How does a small antibody grip a surface crowded with negative charge? The target, a DUF86 domain-containing protein from Methanofastidiosum, presents a mostly helical face lined with glutamates and aspartates. A binder that covers them displaces their water and has to offer something in return.

Target sequence: MHVKYNYFGDIIYKINILKNSLGILESEGLEVSEFKDELDSIYCEINNSIKTKNYDPHVRNEVLREYISLKRRIFNFMHKQPQII

Starting binder, a 117-residue nanobody: QVQLQESGGGLVQPGGSLRLSCAASGFTFSTAFLRWYRQAPGEEREFVAFISGYTGTTNYADSVKGRFTISRDNGKNTLYLQMNSLKPEDTAVYFCVASLSDYGQSWGQGTQVTVSS

Predicted starting complex, target first:
């Protein structure tokens, strides 16, 4: 494995996409600071897990749960906005 | 039913300390991501502190680092915020926030903290 080195690879990729999306929304003047705070919390957990080499599946499940929650709420937020682009 | 109830707020002088508590029920507390937010009058809600479920990883807003400490007691289903070296700009309603297993979030009613001479 690459397995432990890439343990969060799919989630990190997905979170980076959300980060880019929030950056675009912020540049359009939308208030996304709470979403950015949540995203930072997910990064913090991932970075701590990698630093301490803690690859407990419960940690990955927590991170995935937080990602799904955040993605869903960002999607709902975007669909409540007037057209921006 | 999910319930979050903050307590421990009050009036304190600059440089003083307060300890906020958040009693939780109706969800699996030990695995929840928990946060403190605050809101001053006329301002947007502001992130204060985070603590993760399994590892206890913490993160803080830059404005409170070194002064505030988030902690949890899974035996009592209680989240804490120890606030030291309080400043007038810390005046706000403080909210306990929990990420739930059904991908939702729950917010408490808030507790007022006022830092004034």

Every structure and outcome here is a computed prediction, not a laboratory measurement. Numbering runs sequentially along each chain rather than following an antibody scheme. Each variant is compared with the baseline, the best design so far, which changes only when a variant beats it.

## Variant 1: F50H/Q105E

What happens to predicted affinity when F50H/Q105E is introduced? The binder's Phe50, in CDR2, rests on target Ser41, and its Gln105, in CDR3, lies against target Arg73.

Result: Predicted affinity falls. The binder shifts, with His50 hydrogen bonding to target Glu45 and Glu62, and Glu105 to target Asn48. The new bonds apparently fail to compensate for the original fit, though either replacement could be responsible.

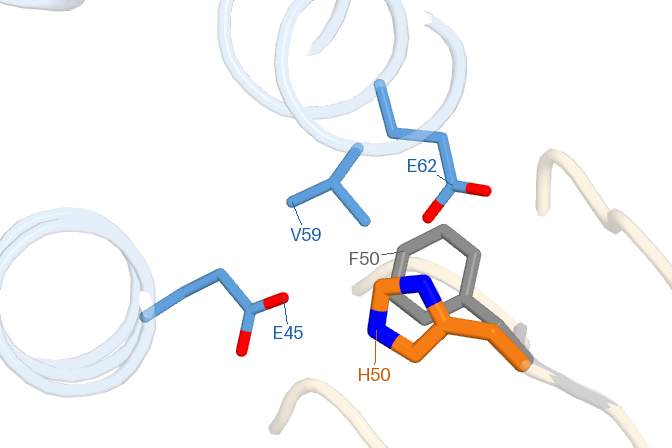
F50H near target Glu45 and Glu62, with the old binder laid onto the new pose, the old side chain gray, the new one orange and target residues blue. In every panel, a dashed line is a polar contact in that particular model; a bond that most other predictions lack is treated as absent in the text.

## Variant 2: F33S/T58F/S99Y/Y103F

Can I order F33S/T58F/S99Y/Y103F without expecting to lose binding? In CDR1, Phe33 covers target Glu45, Glu62 and Glu66. Binder Ser99 hydrogen bonds to that same Glu66, Tyr103 lies along the target from Arg65 to Arg72, and Thr58 has no steady partner.

Result: No, predicted binding drops sharply. No reliable complex emerges, and with several contacts disturbed together, the cause cannot be singled out.

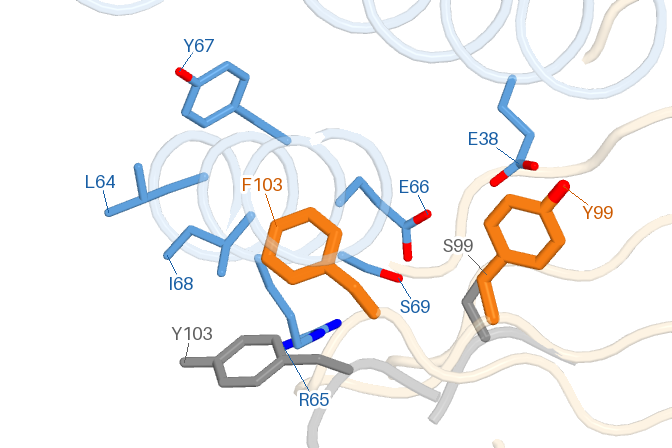
Y103F and S99Y laid onto the baseline pose near target Arg65, Glu66 and Ser69.

## Variant 3: Q105S

Is predicted binding diminished in the Q105S variant? This shortens the glutamine that leans on target Arg73.

Result: No; it is enhanced, and Q105S joins the baseline. Ser105 only grazes the target, but the binder resettles. Its Tyr37 meets target Asp37, its Gly53 backbone bonds to target Glu62, and its Asp102 forms a salt bridge with target Arg72. The benefit probably comes from this new seating.

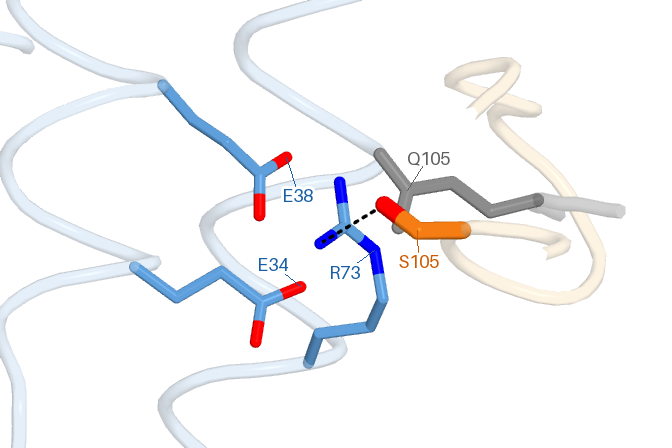
Q105S beside target Glu34, Glu38 and Arg73.

## Variant 4: F33R/S101N

Does F33R/S101N raise, lower or preserve predicted binding? Phe33 now touches target Ser41 and Ile42 as well as the glutamate cluster, while Ser101, in CDR3, bonds through its backbone to target Ser69.

Result: It lowers it. Asn101 keeps the backbone bond, and Arg33 forms salt bridges with target Glu45, Glu62 and Glu66. However, binder Thr55 and Thr57 lose their hydrogen bonds to that Glu45, so in this setting the charge pairing may cost more than it returns.

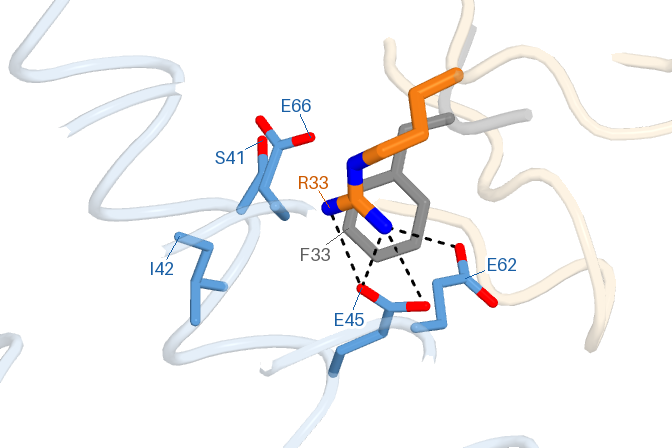
F33R among target Glu45, Glu62 and Glu66.

## Variant 5: R35Y

Before I put R35Y on the order sheet, is it expected to hurt binding? Arg35, in CDR1, lies against target Glu38 and hydrogen bonds to target Ser41.

Result: Yes, predicted binding suffers badly, and the binder finds no convincing position. Removing a positive charge beside so many acids is a plausible cause in this baseline.

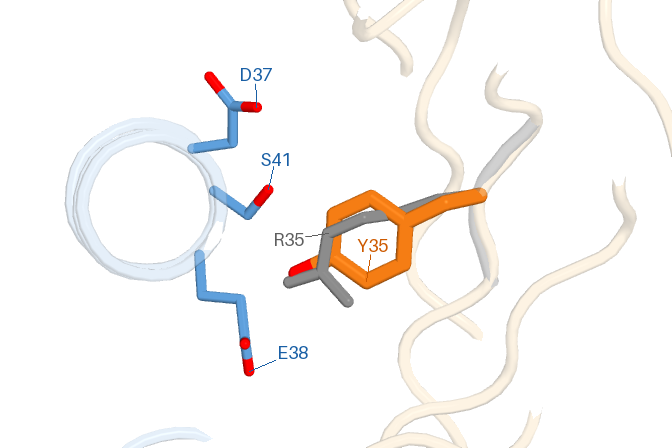
R35Y laid onto the baseline pose near target Asp37, Glu38 and Ser41.

## Variant 6: T57Y

After T57Y, how well is this binder predicted to bind? Thr57, in CDR2, nestles against target Cys44 and Asn48 and hydrogen bonds to target Glu45 and Asn48.

Result: Probably less well than before. Tyr57 covers the same area and bonds to the target's Cys44 backbone, but threonine's hydrogen bonds are gone. Binder Phe33 and Ser52 also lose touch with target Glu45, suggesting that the larger ring unsettles its neighbors.

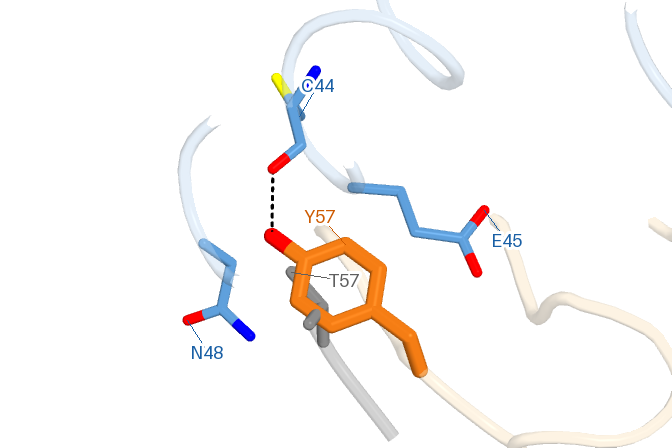
T57Y against target Cys44, Glu45 and Asn48.

## Variant 7: F33L

What happens to predicted affinity with F33L? The Phe33 ring spans target Ser41, Ile42, Glu45, Glu62 and Glu66.

Result: Predicted affinity falls steeply. Leu33 retains only target Glu66, and binder Thr55 and Thr57 stop bonding to target Glu45, outweighing gains elsewhere. Leucine seems to lack the reach to span this patch.

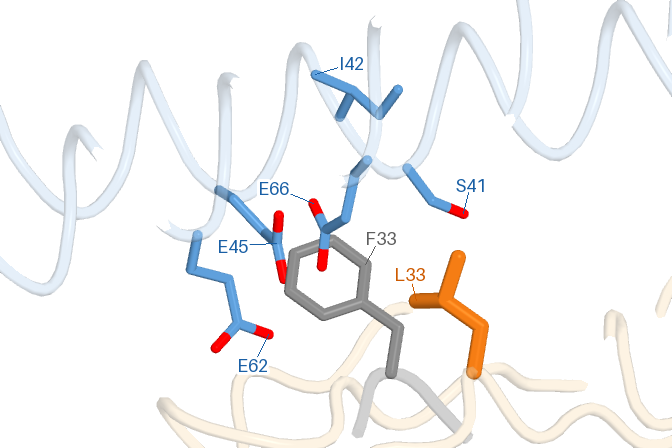
F33L amid target Ser41, Ile42, Glu45, Glu62 and Glu66.

## Variant 8: R35N

Can I order R35N and expect binding to survive? Arg35 is still the binder's link to target Glu38 and Ser41.

Result: No, binding likely drops a long way, with no dependable pose. A small polar residue fails as tyrosine did, which suggests that this baseline relies on the arginine's charge or reach.

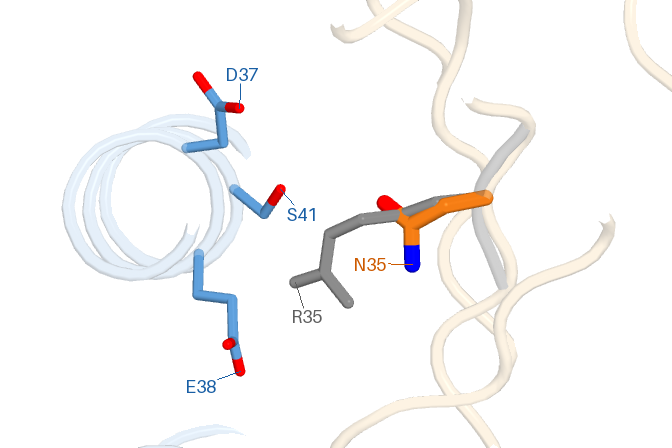
R35N laid onto the baseline pose near target Asp37, Glu38 and Ser41.

## Variant 9: F50S/T57S/N59Q/S101P

Is predicted binding diminished by F50S/T57S/N59Q/S101P? Binder Phe50, Thr57 and Asn59 all touch target Cys44, and the Ser101 backbone bonds to target Ser69.

Result: Yes, greatly, and no credible complex forms. The serines remove packing surface, while proline restricts the loop and has no backbone NH. Any of these could contribute.

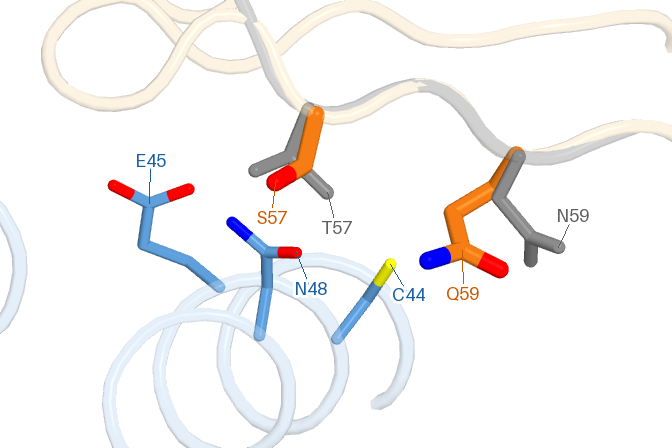
T57S and N59Q laid onto the baseline pose near target Cys44, Glu45 and Asn48.

## Variant 10: F50Y

Does F50Y raise, lower or preserve predicted binding? It adds just a hydroxyl to the ring resting on target Ser41 and Cys44.

Result: It lowers it substantially. Tyr50 hydrogen bonds to the target's Ser41 backbone but leaves Cys44, and binder Phe33 slips off target Glu45. The spot may be too snug for a hydroxyl, although these modest changes hardly explain so large a loss.

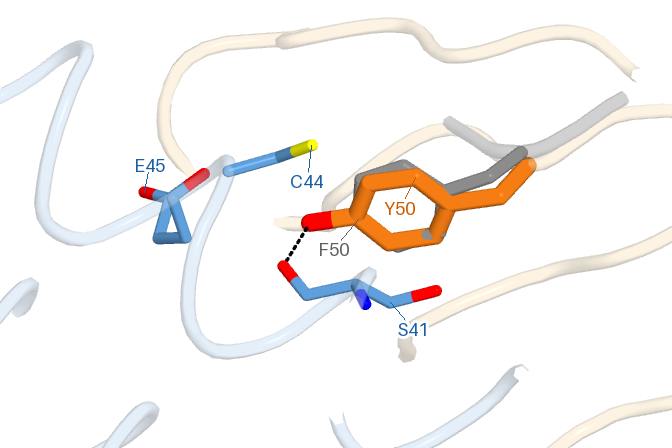
F50Y beside target Ser41, Cys44 and Glu45.

## Variant 11: R35Y/Y103I

Before ordering R35Y/Y103I, should I expect it to hurt binding? Arg35 holds target Glu38 and Ser41, whereas Tyr103 no longer has a steady partner.

Result: Yes, predicted binding suffers severely, and the pose is again unresolved. R35Y did this alone, so Y103I offers no evident rescue.

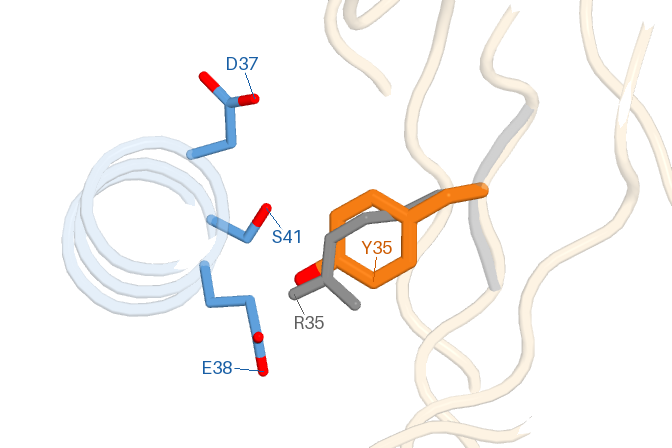
R35Y laid onto the baseline pose beside target Glu38 and Ser41.

## Variant 12: T31Y/S52L/Y54F/S101V

After T31Y/S52L/Y54F/S101V, how well should the binder hold? Thr31 brushes target Glu62 and Arg65, Ser52 bonds to target Glu45, and Ser101 to target Ser69. Tyr54 bonds to target Asp56 and Glu62 and lies over His58 and Val59.

Result: Probably far less well, with no trustworthy pose. Making a polar interface greasier may strand its carboxylates, but no single replacement can be blamed.

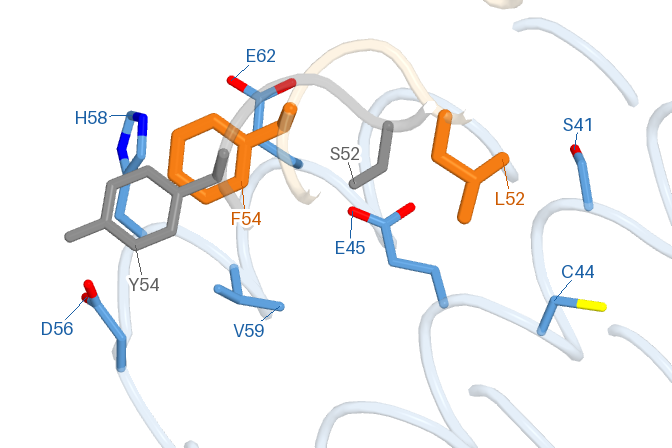
Y54F and S52L near target Glu45, Asp56 and His58.

## Variant 13: D102E/S105L

What happens to predicted affinity with D102E/S105L? In CDR3, Asp102 pairs with target Arg72, and Ser105 skims target Glu34, Glu38 and Arg73.

Result: Predicted affinity rises, and both replacements enter the baseline. Glu102 trades the salt bridge for a backbone hydrogen bond to target Arg72, while Leu105 settles on target Glu38. Leucine may help by covering that glutamate's carbon stem, though the credit cannot be divided.

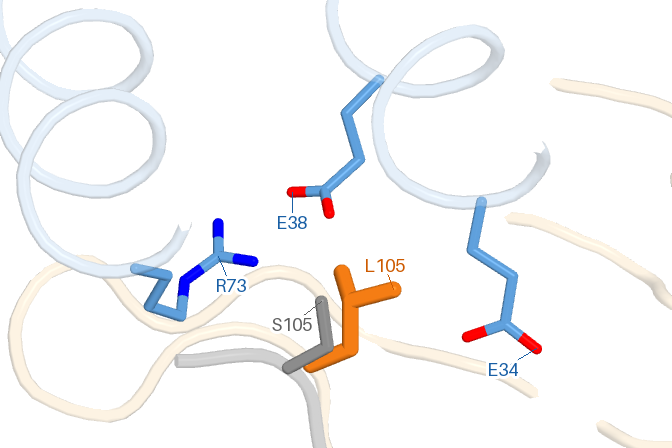
S105L near target Glu34, Glu38 and Arg73.

## Variant 14: F33R/R35Y/N59A/S101N

Can I order F33R/R35Y/N59A/S101N without expecting weaker binding? Phe33 covers target Ser41 and the glutamate cluster, and Arg35 touches target Glu38 and Ser41. Asn59 meets target Cys44, and Ser101 contacts target Arg65 and Ser69.

Result: Yes, binding should improve, and this becomes the baseline. Arg33 forms salt bridges with target Glu45, Glu62 and Glu66, and both it and Tyr35 hydrogen bond to target Ser41. Ala59 stays on target Cys44 and Asn101 keeps the backbone bond, although binder Ser52 and Thr55 lose their bonds to target Glu45.

F33R and R35Y each appeared in losing variants. Together they move the positive charge toward the glutamate cluster while keeping an aromatic ring nearby, which may be why they succeed here. That remains an inference, since N59A and the revised CDR3 are also present.

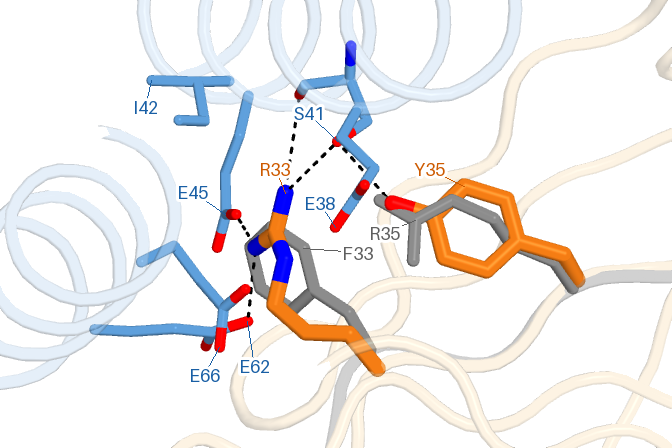
F33R and R35Y facing target Ser41, Glu45, Glu62 and Glu66.

## Variant 15: F50L/Y54Q/A59Y/L105E

Is predicted binding diminished by F50L/Y54Q/A59Y/L105E? Binder Phe50, Ala59 and Leu105 rest on target Ser41, Cys44 and Glu38 respectively, while Tyr54 engages target Asp56, His58 and Glu62.

Result: Yes, drastically, leaving no reliable arrangement. Glu105 could be repelled by target Glu38, but the lost rings and the added bulk at 59 are also suspects.

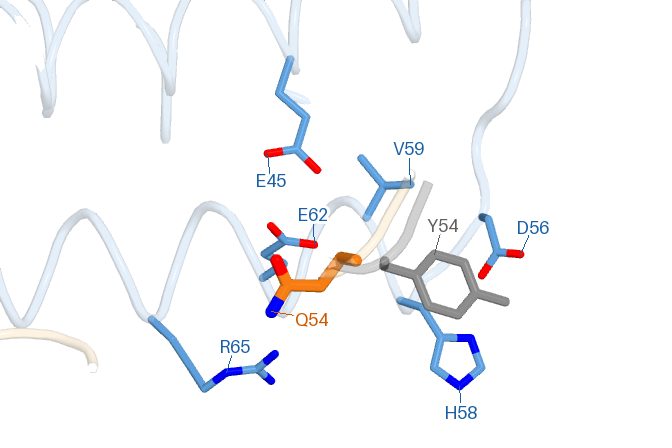
Y54Q laid onto the baseline pose near target Asp56, His58 and Glu62.

## Variant 16: S52I/Y54K/N101D/L105I

Does S52I/Y54K/N101D/L105I raise, lower or preserve predicted binding? Ser52 touches target Glu45, Tyr54 lies on target Asp56 and His58, Asn101 bonds to target Ser69, and Leu105 covers target Glu38.

Result: It lowers it sharply, and no convincing complex remains. Branched isoleucines may fit poorly, and Asp101 brings negative charge near target Glu66, but these effects cannot be separated.

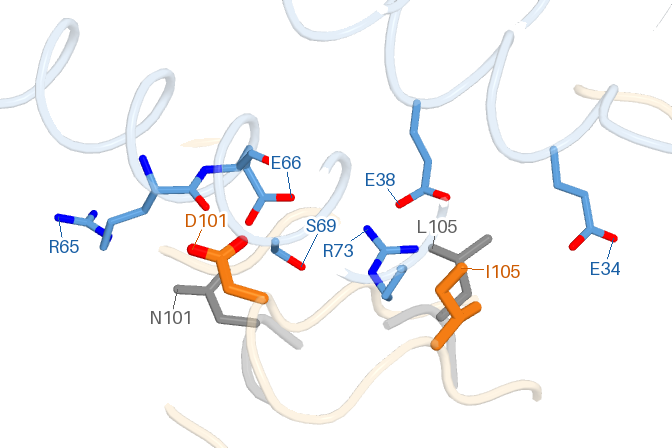
L105I and N101D laid onto the baseline pose near target Glu38, Glu66 and Ser69.

## Variant 17: F50M/S52N

Before F50M/S52N goes on the order sheet, is it expected to hurt? These CDR2 residues sit against target Ser41 and Glu45 respectively.

Result: Yes, predicted binding suffers heavily, and the pose is uncertain. Flexible methionine may be a poor substitute for a flat ring, or asparagine may crowd target Glu45.

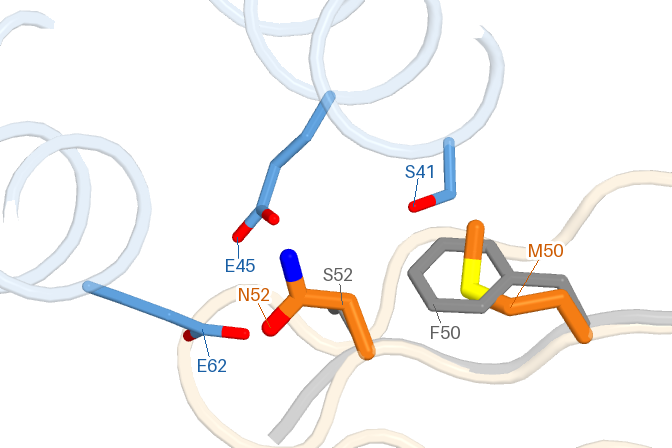
S52N and F50M laid onto the baseline pose near target Ser41, Glu45 and Glu62.

## Variant 18: Y54V/A59S

After Y54V/A59S, how well is the binder predicted to bind? Tyr54 contacts target Asp56, His58 and Glu62, and Ala59 touches target Cys44.

Result: Probably about as well as before, so the baseline stays. Val54 gives up target Asp56 but lies against His58, Val59 and Glu62, keeping its backbone bond, while Ser59 stays on target Cys44. Binder Ser52 regains its bond to target Glu45, and Arg33 loses its salt bridge to target Glu66. The trades appear to cancel.

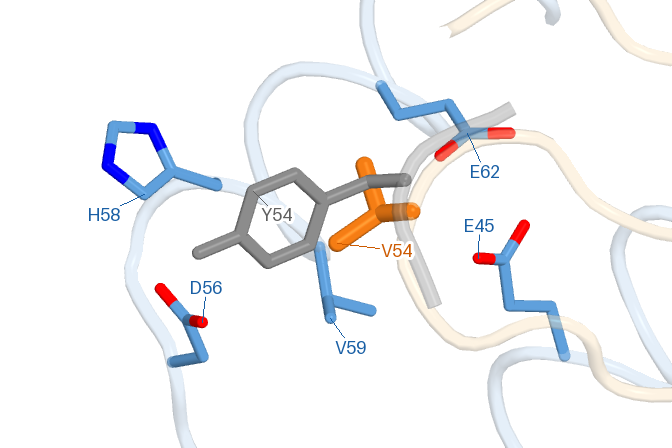
Y54V beside target Asp56, His58, Val59 and Glu62.

## What this target wants

The best design is variant 14, which carries F33R/R35Y/N59A/S101N/D102E/Q105L relative to the start. It is predicted to bind far better, with a confidently modelled interface.

Final sequence: QVQLQESGGGLVQPGGSLRLSCAASGFTFSTARLYWYRQAPGEEREFVAFISGYTGTTAYADSVKGRFTISRDNGKNTLYLQMNSLKPEDTAVYFCVASLNEYGLSWGQGTQVTVSS

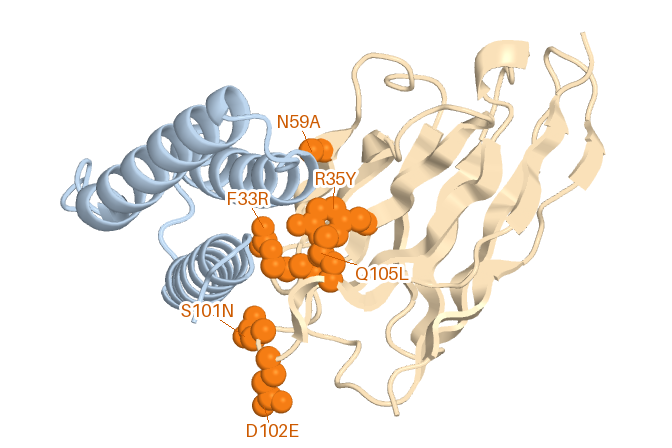
The final complex, with the target pale blue, the binder pale orange and side chains that differ from the start as orange spheres.

The predictions favor an arginine at binder position 33, reaching target Glu45, Glu62 and Glu66, in company with Tyr35 on target Ser41. Treat these as a pair, since neither appears in a winning variant without the other.

In CDR2, they favor phenylalanine at 50 and compact residues at 52, 57 and 59, along the target helix bearing Cys44, Glu45 and Asn48. Position 54 accepts tyrosine or, alongside Ser59, valine, with the backbone bonding to target Glu62.

In CDR3, the favored design has Ser99 bonding to target Glu66, the Asn101 backbone to target Ser69, and Leu105 covering target Glu38. The framework contributes too, with Tyr37 and Phe47 on target Asp37, and Arg45 and Trp107 on target Glu34.

The predictions argue against leucine at 33, tyrosine at 50 or 57, and removing Arg35 without a positive charge nearby. Every variant that replaces Phe50 loses ground. A new hydrogen bond or salt bridge is not enough in itself, so check what the neighboring residues give up for it.